# Substitutions in a minibinder against an NADH:FAD oxidoreductase

The binder covered a mixed surface on an NADH:FAD oxidoreductase from Hyphomicrobiales, running from a helix near the N-terminus, across several strand residues, to an arginine-rich stretch of loop and helix. The starting design, an 82-residue helical minibinder, met this surface mainly through helix 4, with further contacts from helices 1, 3 and 5 and the loops flanking helix 4. All structures and binding outcomes here were computed, not measured.

Target sequence: MGSGLFRAGMRRLAGGVTIITSLDAEGRRCGITATAVCSLSTDPPSLVACVNRETSIAAVVEQRGVFAVNVLATAQRAVAETFAGRTGHQREDRFSVGDWGIAETGAPVLADAAVSFDCRLAESVTFGTHMILIGRVEATRCADGEAPPLLYGDGAFLTTCLASSPV

Starting binder sequence: QMTLPEELVEILKKNPDLYKALQEAKEKIEAAGDDPEKQDKIIKELVEAVKKYAKNDGDKDRFYFLHDHMTQAEIVEAIRSG

The two are predicted to dock like this:
Amino acid sequence: MGSGLFRAGMRRLAGGVTIITSLDAEGRRCGITATAVCSLSTDPPSLVACVNRETSIAAVVEQRGVFAVNVLATAQRAVAETFAGRTGHQREDRFSVGDWGIAETGAPVLADAAVSFDCRLAESVTFGTHMILIGRVEATRCADGEAPPLLYGDGAFLTTCLASSPV
Amino acid sequence: QMTLPEELVEILKKNPDLYKALQEAKEKIEAAGDDPEKQDKIIKELVEAVKKYAKNDGDKDRFYFLHDHMTQAEIVEAIRSG
Repeated sequence: MGSGLFRAGMRRLAGGVTIITSLDAEGRRCGITATAVCSLSTDPPSLVACVNRETSIAAVVEQRGVFAVNVLATAQRAVAETFAGRTGHQREDRFSVGDWGIAETGAPVLADAAVSFDCRLAESVTFGTHMILIGRVEATRCADGEAPPLLYGDGAFLTTCLASSPV
Repeated sequence: QMTLPEELVEILKKNPDLYKALQEAKEKIEAAGDDPEKQDKIIKELVEAVKKYAKNDGDKDRFYFLHDHMTQAEIVEAIRSG
């Protein structure tokens, strides 16, 4: 009991939109849109990403041992839609959307992402429908200037504005 | 722009086996009415059909993104409307 309430409740938790990227066994680029990413530790620098175990990225990252987390700015909604499978682009064709380079680990990195984290897989844990990826951050690259983040919440892409402040 | 239920139906119609699974889920949802636990079981059965029959990575990624971000009411709406 509670699966419907759980889903409804999670709709209220807006998340930053990211693209998790890696390389398959043949060295081809792979990536998927993900919203379940957060900081873990500052020493060592690390993050957590949760991916649905039915997506190909889960097995790819587990076997390759590297991945990048590309945090999207609002202007990059088209990238988010492409890597969520909404545009019909498949596999490598997805990388025709956005300006993609190569991180030190070999993982694809989005050149003008709000921030990108180049990671080595430290641990993975399967729980229920998802896999938890713990990434040790090897390099961080921030876009020049401030880029408003792309969020996903309540079934929609969102962005930020400053909360009202009496100061 | 399509609603999330419309997007889900679009995906399931692309594959005859998935479309059959959708029609079976629709019949079960009609019998289950508004019972949320029966609805949840039927949705899980539909997800198992997607695991078994979906072959296209793009459609799988789209399905799982939608499924992971939709309410139960939206998924049931998709099933009823398919």

Each mutant was built on and compared with the reference, meaning the best design up to that point. Substitutions always refer to the binder.

## 1. K60Q+Y64E+T71S+Q72W

K60Q+Y64E+T71S+Q72W was predicted to impair binding severely. In the reference, binder Y64 on helix 4 rested against target N52 and E54, with binder K60 grazing the latter. Farther along, binder T71 touched target R11 and binder Q72 hydrogen-bonded to the backbone of target G4. The mutant could not be placed reliably. Removing a positive charge and adding a negative one beside target E54 may have been unfavorable, although no substitution was isolated.

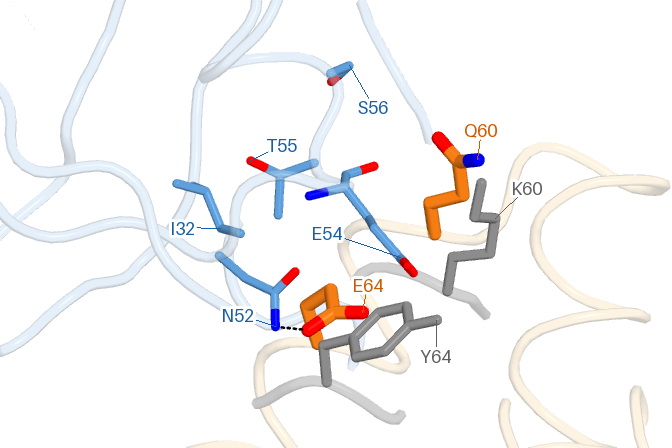
Y64E and K60Q near target N52, E54 and T55, with old side chains in gray, new ones in orange and target residues in blue. The close-ups each come from a single predicted structure, whose polar contacts are dashed; a bond that most other predictions lack is treated as absent in the text.

## 2. L4E+E74W

The pair L4E+E74W was predicted to diminish binding greatly. On helix 1, binder L4 had lain against target G155, whereas the glutamate formed a salt bridge with target R11 and a hydrogen bond with target Y152. On helix 5, tryptophan merely packed against target R11, where binder E74 had paired with its charge. The new contacts, including a backbone hydrogen bond from binder H69 to that arginine, apparently did not compensate for the original ones.

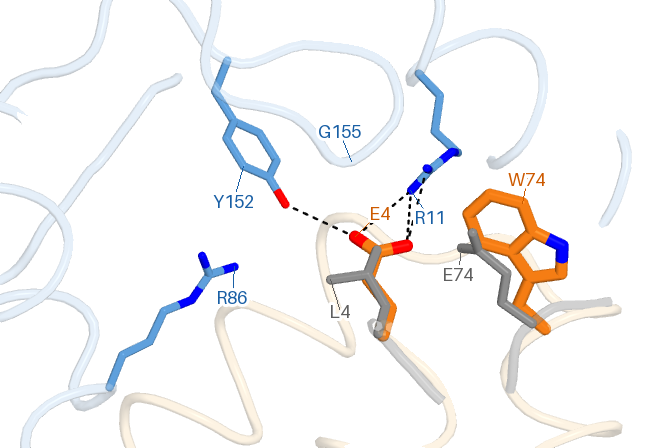
L4E and E74W with target R11, R86, Y152 and G155.

## 3. F65L+M70F+E74I+I75V

Predicted binding was much diminished by F65L+M70F+E74I+I75V, and no dependable pose emerged. Binder F65 on helix 4 had packed against target A84 and Y152, a contact that the smaller leucine might fill less well. Isoleucine could not maintain the salt bridge from binder E74 to target R11. The other substitutions lay by target R7, which binder M70 had engaged through its backbone and binder I75 had only brushed.

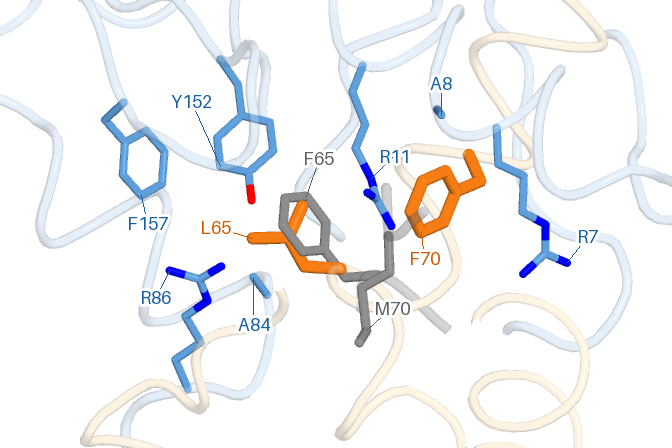
F65L and M70F with target R7, R11, A84 and Y152.

## 4. D40E+D57A+D68N+I75V

D40E+D57A+D68N+I75V was predicted to impair binding sharply. Binder D40 on helix 3 had hydrogen-bonded to target S3. On helix 4, binder D57 had formed a salt bridge with target R91, and binder D68 had hydrogen-bonded to target N52 and H130. The mutant's placement was uncertain, but losing negative charge against an arginine-rich surface was a plausible cost. The effect of shortening the peripheral binder I75 could not be separated.

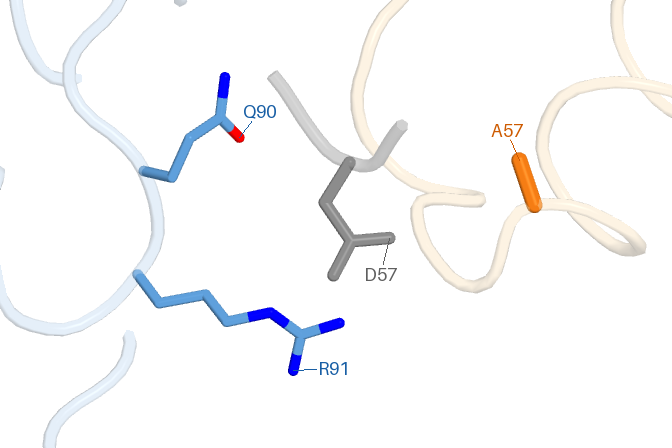
D57A, laid onto the reference pose, beside target Q90 and R91.

## 5. M70H+E74N

With M70H+E74N, binding was predicted to diminish greatly, and the model settled on no clear pose. Binder M70, in the loop after helix 4, had hydrogen-bonded to target R7 through its backbone, which histidine could in principle also do. Asparagine, although polar, lacked the charge that had paired binder E74 with target R11. That loss offered the simpler explanation, without excluding a role for the methionine side chain.

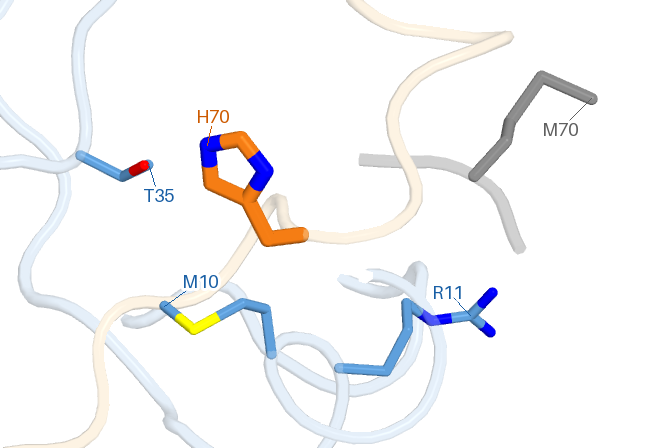
M70H, superposed on the reference pose, near target M10, R11 and T35.

## 6. L4Y+D68M

L4Y+D68M was predicted to impair binding heavily. The tyrosine hydrogen-bonded to target Y152 in place of the leucine's contact with target G155, and binder M2 gained a backbone hydrogen bond to target R86. Methionine at position 68 packed against target H130 but gave up the aspartate's hydrogen bonds to target N52 and H130. The bonds from binder R62 to target A84 and from binder H69 to target T35 also disappeared, suggesting that helix 4 sat less well.

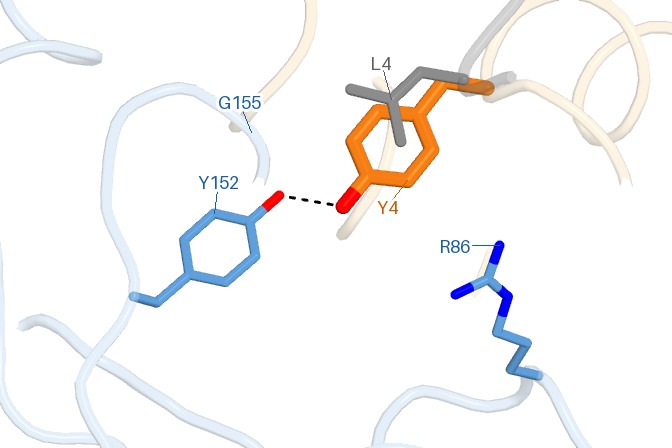
L4Y beside target R86, Y152 and G155.

## 7. N56L+F65V+D68P+Q72Y

The combination N56L+F65V+D68P+Q72Y was predicted to diminish binding severely and gave no trustworthy pose. Leucine could not offer a side-chain hydrogen bond to target Q90 in place of binder N56, and valine offered target A84 and Y152 less surface than binder F65. Proline removed the carboxylate facing target N52 and H130 and might have distorted helix 4. Tyrosine added bulk where binder Q72 had approached target G4. Any of these could have contributed.

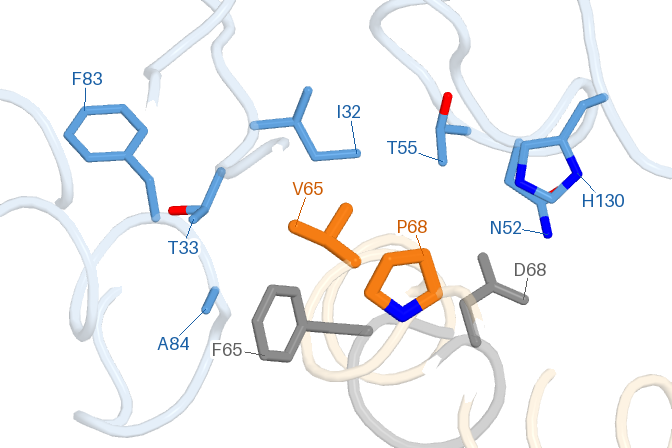
F65V and D68P with target T33, N52, A84 and H130.

## 8. Y64L+F65A

For Y64L+F65A, the prediction was greatly impaired binding. These adjacent rings on helix 4 had faced different patches, binder Y64 lying against target N52 and E54 and binder F65 against target A84 and Y152. No reliable arrangement was found with the smaller aliphatic side chains. The pair of rings probably supplied important packing, although their separate contributions remained unknown.

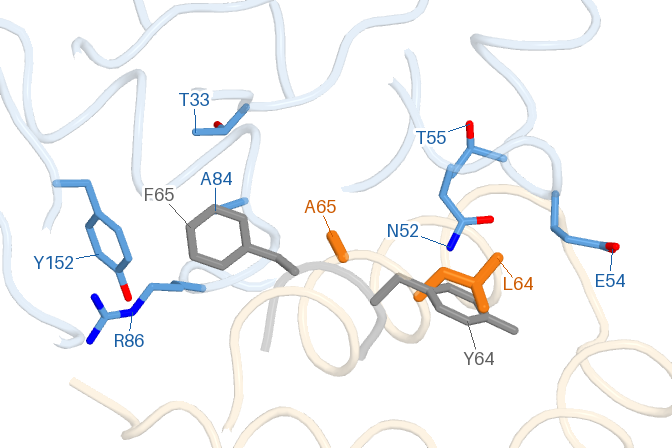
Y64L and F65A with target N52, E54, A84 and Y152.

## 9. L4M+E7V

L4M+E7V, confined to helix 1, was predicted to diminish binding sharply. Binder L4 had touched target G155, and binder E7 had formed a salt bridge with target R86. Methionine preserved the nonpolar character of leucine, whereas valine removed a charge and is less suited to helices. The glutamate was therefore the likelier loss, but the mutant's pose was too uncertain to confirm this.

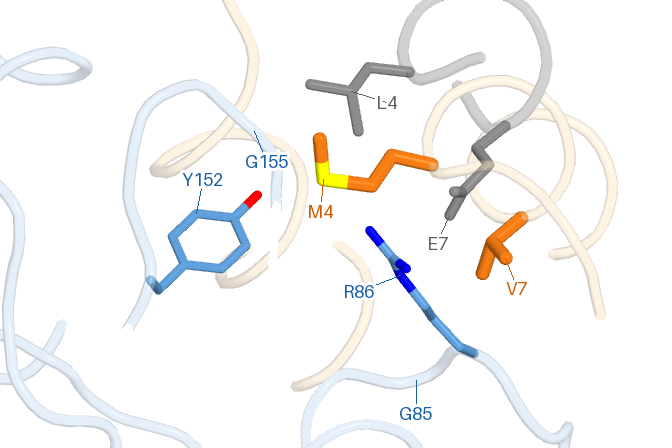
L4M and E7V near target R86, Y152 and G155.

## 10. G58E+D61W+R62S+L66E

Binding was predicted to be severely impaired by G58E+D61W+R62S+L66E, which left the binder without a well-defined position. Larger side chains replaced binder G58, whose backbone had bonded to target Q90, and binder D61, which had touched target I32 and paired with target R94. Serine removed most of the side chain that binder R62 had laid along target G85 and R86, while binder L66 had scarcely reached the latter. Crowding and lost contacts along helix 4 were both possible causes.

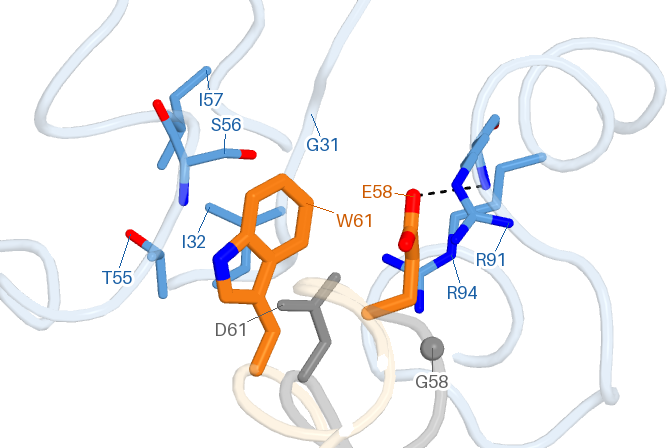
D61W and G58E with target I32, T55, R91 and R94.

## 11. D61I

On its own, D61I was predicted to diminish binding. Isoleucine kept the contact with target I32 and added one with target A84, but could not form the salt bridge to target R94. Binder D57 took up that arginine, while the backbone hydrogen bond between binder R62 and target A84 was lost. Extra nonpolar packing thus seemed a poor exchange for the aspartate at this point on helix 4.

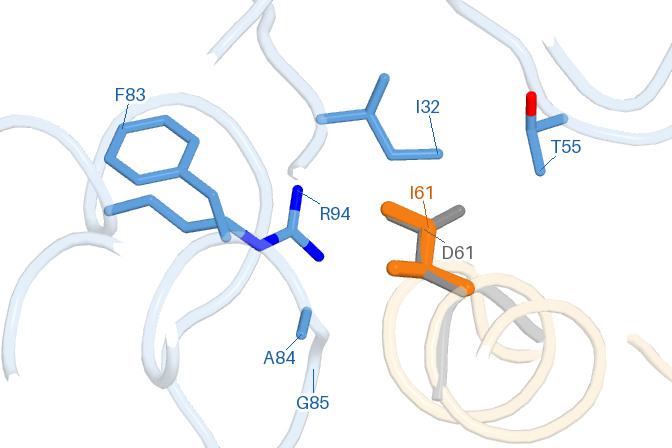
D61I beside target I32, A84 and R94.

## 12. G58A+H67Y

G58A+H67Y was predicted to improve binding. Alanine retained the backbone hydrogen bond to target Q90 and added packing against target G88, and binder D57 gained a backbone hydrogen bond to target Q90. At the other end of helix 4, tyrosine reproduced the histidine's packing and hydrogen bonds with target R7. A methyl group may have filled a small gap and steadied the helix, but the tyrosine could also have contributed. This mutant became the reference.

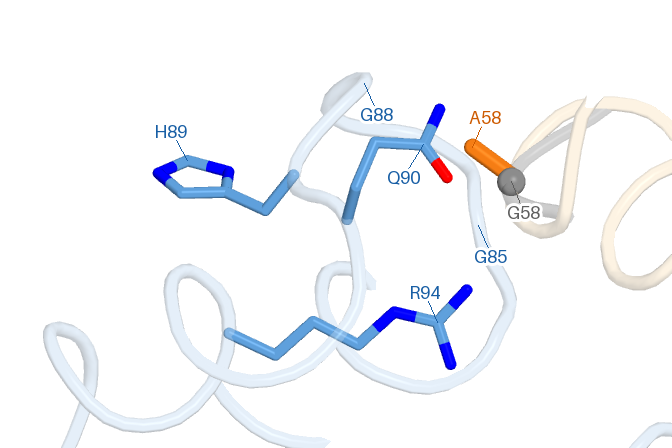
G58A near target G85, G88 and Q90.

## 13. E74Y+I75M

On the new reference, E74Y+I75M was predicted to impair binding greatly. Binder I75 had made only marginal contact with target R7, whereas binder E74 had formed the salt bridge to target R11. No credible pose was obtained. An aromatic ring can stack against arginine, but this result, like that of the tryptophan-containing mutant, suggested that helix 5 was better served by a negative charge here.

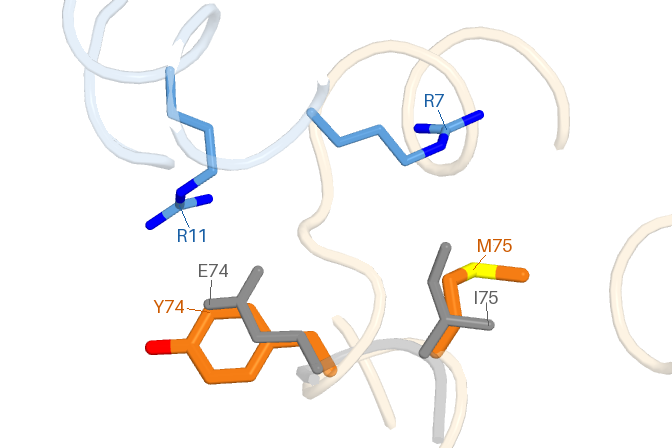
E74Y and I75M with target R7 and R11.

## 14. A58Q+M70W

A58Q+M70W was predicted to diminish binding substantially. Glutamine packed against target G85, G88 and Q90 and hydrogen-bonded to the backbone of target G85, but the backbone bonds from binder positions 57 and 58 to target Q90 were lost. Tryptophan kept the backbone bond to target R7, and binder D68 and T71 gained packing on target N52 and A8, respectively. Either larger side chain may have strained the fit, though the contacts did not clearly explain so large a decline.

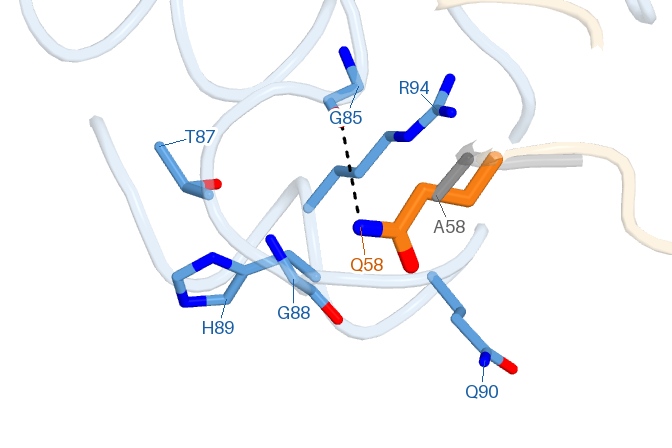
A58Q beside target G85, G88 and Q90.

## 15. R62Y

The single substitution R62Y was predicted to boost binding. Tyrosine preserved the backbone hydrogen bond to target A84 and the packing against target G85 and R86, adding packing on A84 and a hydrogen bond to R86. Binder A58 also reached target G85, although binder N56 and D57 lost some contact with target Q90. A neutral ring probably suited this loop better than a positive charge beside the target's own arginine. R62Y was carried forward with G58A+H67Y.

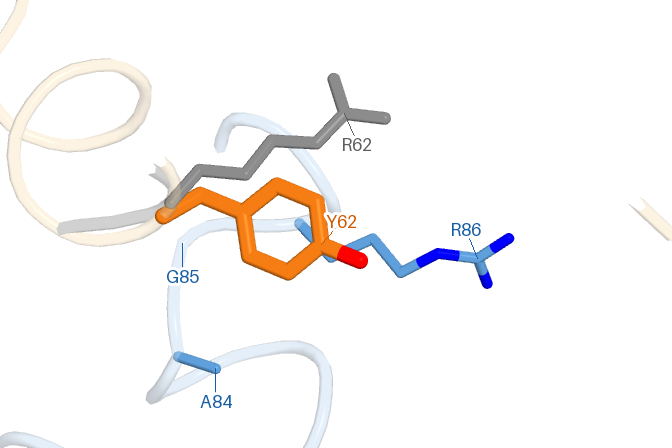
R62Y against target A84, G85 and R86.

## 16. L4R+F65Y+T71A+E74P

With L4R+F65Y+T71A+E74P, binding was predicted to be much impaired. The pose shifted, and the new arginine lay close to the like charge of target R86. Proline abandoned the salt bridge to target R11, alanine touched target A8 instead of R11, and binder Q72 lost its packing on target G4. Tyrosine at position 65 still packed against target A84 and Y152, so charge repulsion and disruption around helix 5 seemed the likelier causes.

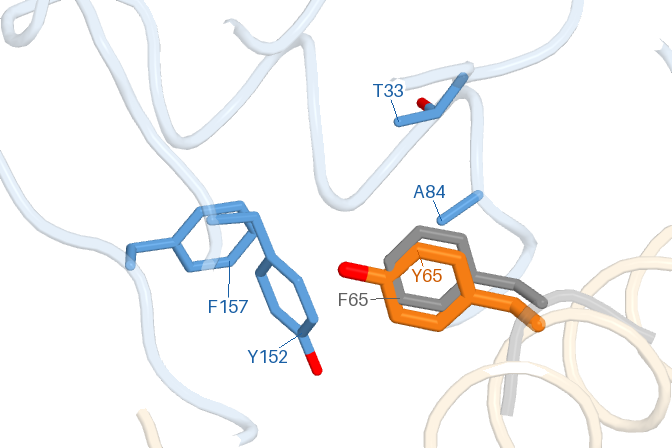
F65Y with target T33, A84, Y152 and F157.

## 17. L4P+K41E+Y64F+D68L

L4P+K41E+Y64F+D68L was predicted to impair binding. Proline only skimmed target G155, and binder position 41 on helix 3 made no lasting contact with either side chain. Phenylalanine remained against target E54 but no longer packed on target N52. Leucine at position 68 lost the hydrogen bonds to target N52 and H130 and scarcely reached the target. That polar loss was a plausible cause, consistent with the other mutants lacking binder D68.

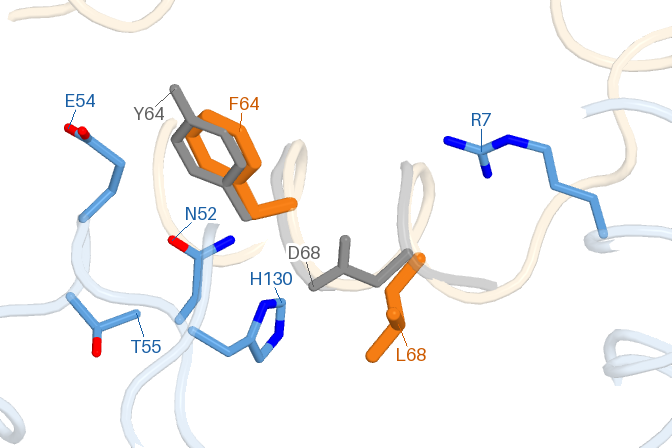
Y64F and D68L near target R7, N52, E54 and H130.

## 18. V9A+A54L+K60R+Y64F

Binding was predicted to improve with V9A+A54L+K60R+Y64F. Where binder K60 had only grazed target E54, arginine formed a salt bridge with it and a hydrogen bond to its backbone. Phenylalanine packed against target N52 and E54, suggesting that the tyrosine hydroxyl was dispensable, and binder D61 gained contact with target T55. Binder positions 9 and 54 had no persistent target contact before or after. The arginine offered the clearest explanation, though it was not tested alone. This mutant became the reference.

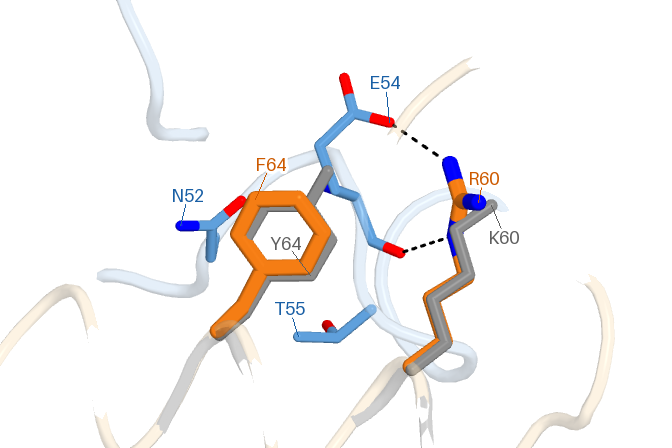
Y64F and K60R with target N52, E54 and T55.

## The resulting design and the target's preferences

The best design overall carried V9A+A54L+G58A+K60R+R62Y+Y64F+H67Y. It had a confidently modelled interface and was predicted to bind far better than the starting design.

Final binder sequence: QMTLPEELAEILKKNPDLYKALQEAKEKIEAAGDDPEKQDKIIKELVEAVKKYLKNDADRDYFFFLYDHMTQAEIVEAIRSG

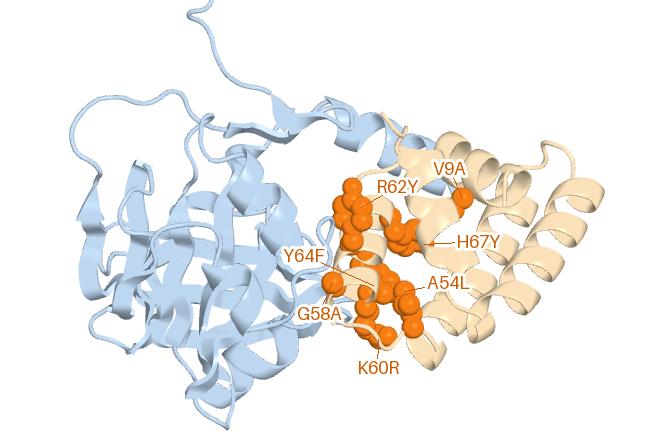
The final complex, with the target in pale blue, the binder in pale orange and side chains that differ from the start as orange spheres.

The predictions favored an interface carried by helix 4, with charges matched to the target. Acidic binder residues E7, D57, D61 and E74 faced target R86, R91, R94 and R11, respectively, while binder R60 paired with target E54. Binder D68 hydrogen-bonded to target N52 and H130. Every mutant replacing D68 or E74 fared worse, although only D61 among these acids was tested alone.

Between the charges, the favored design placed a small alanine at binder position 58 against target G85 and G88, and a tyrosine at 62 along target A84 to R86. It also had rings at binder position 64 against target N52 and E54, at 65 against target A84 and Y152, and at 67 against target R7. Of these choices, Y62 had the most direct support.

The predictions argued against neutralizing the interface acids, placing positive charge near target R86, shrinking the rings at binder positions 64 and 65, or putting a long side chain at 58. Binder L4 and M70 also seemed best retained, though both were only ever changed in combination. Added contacts were generally favored when the existing salt bridges and polar anchors stayed in place.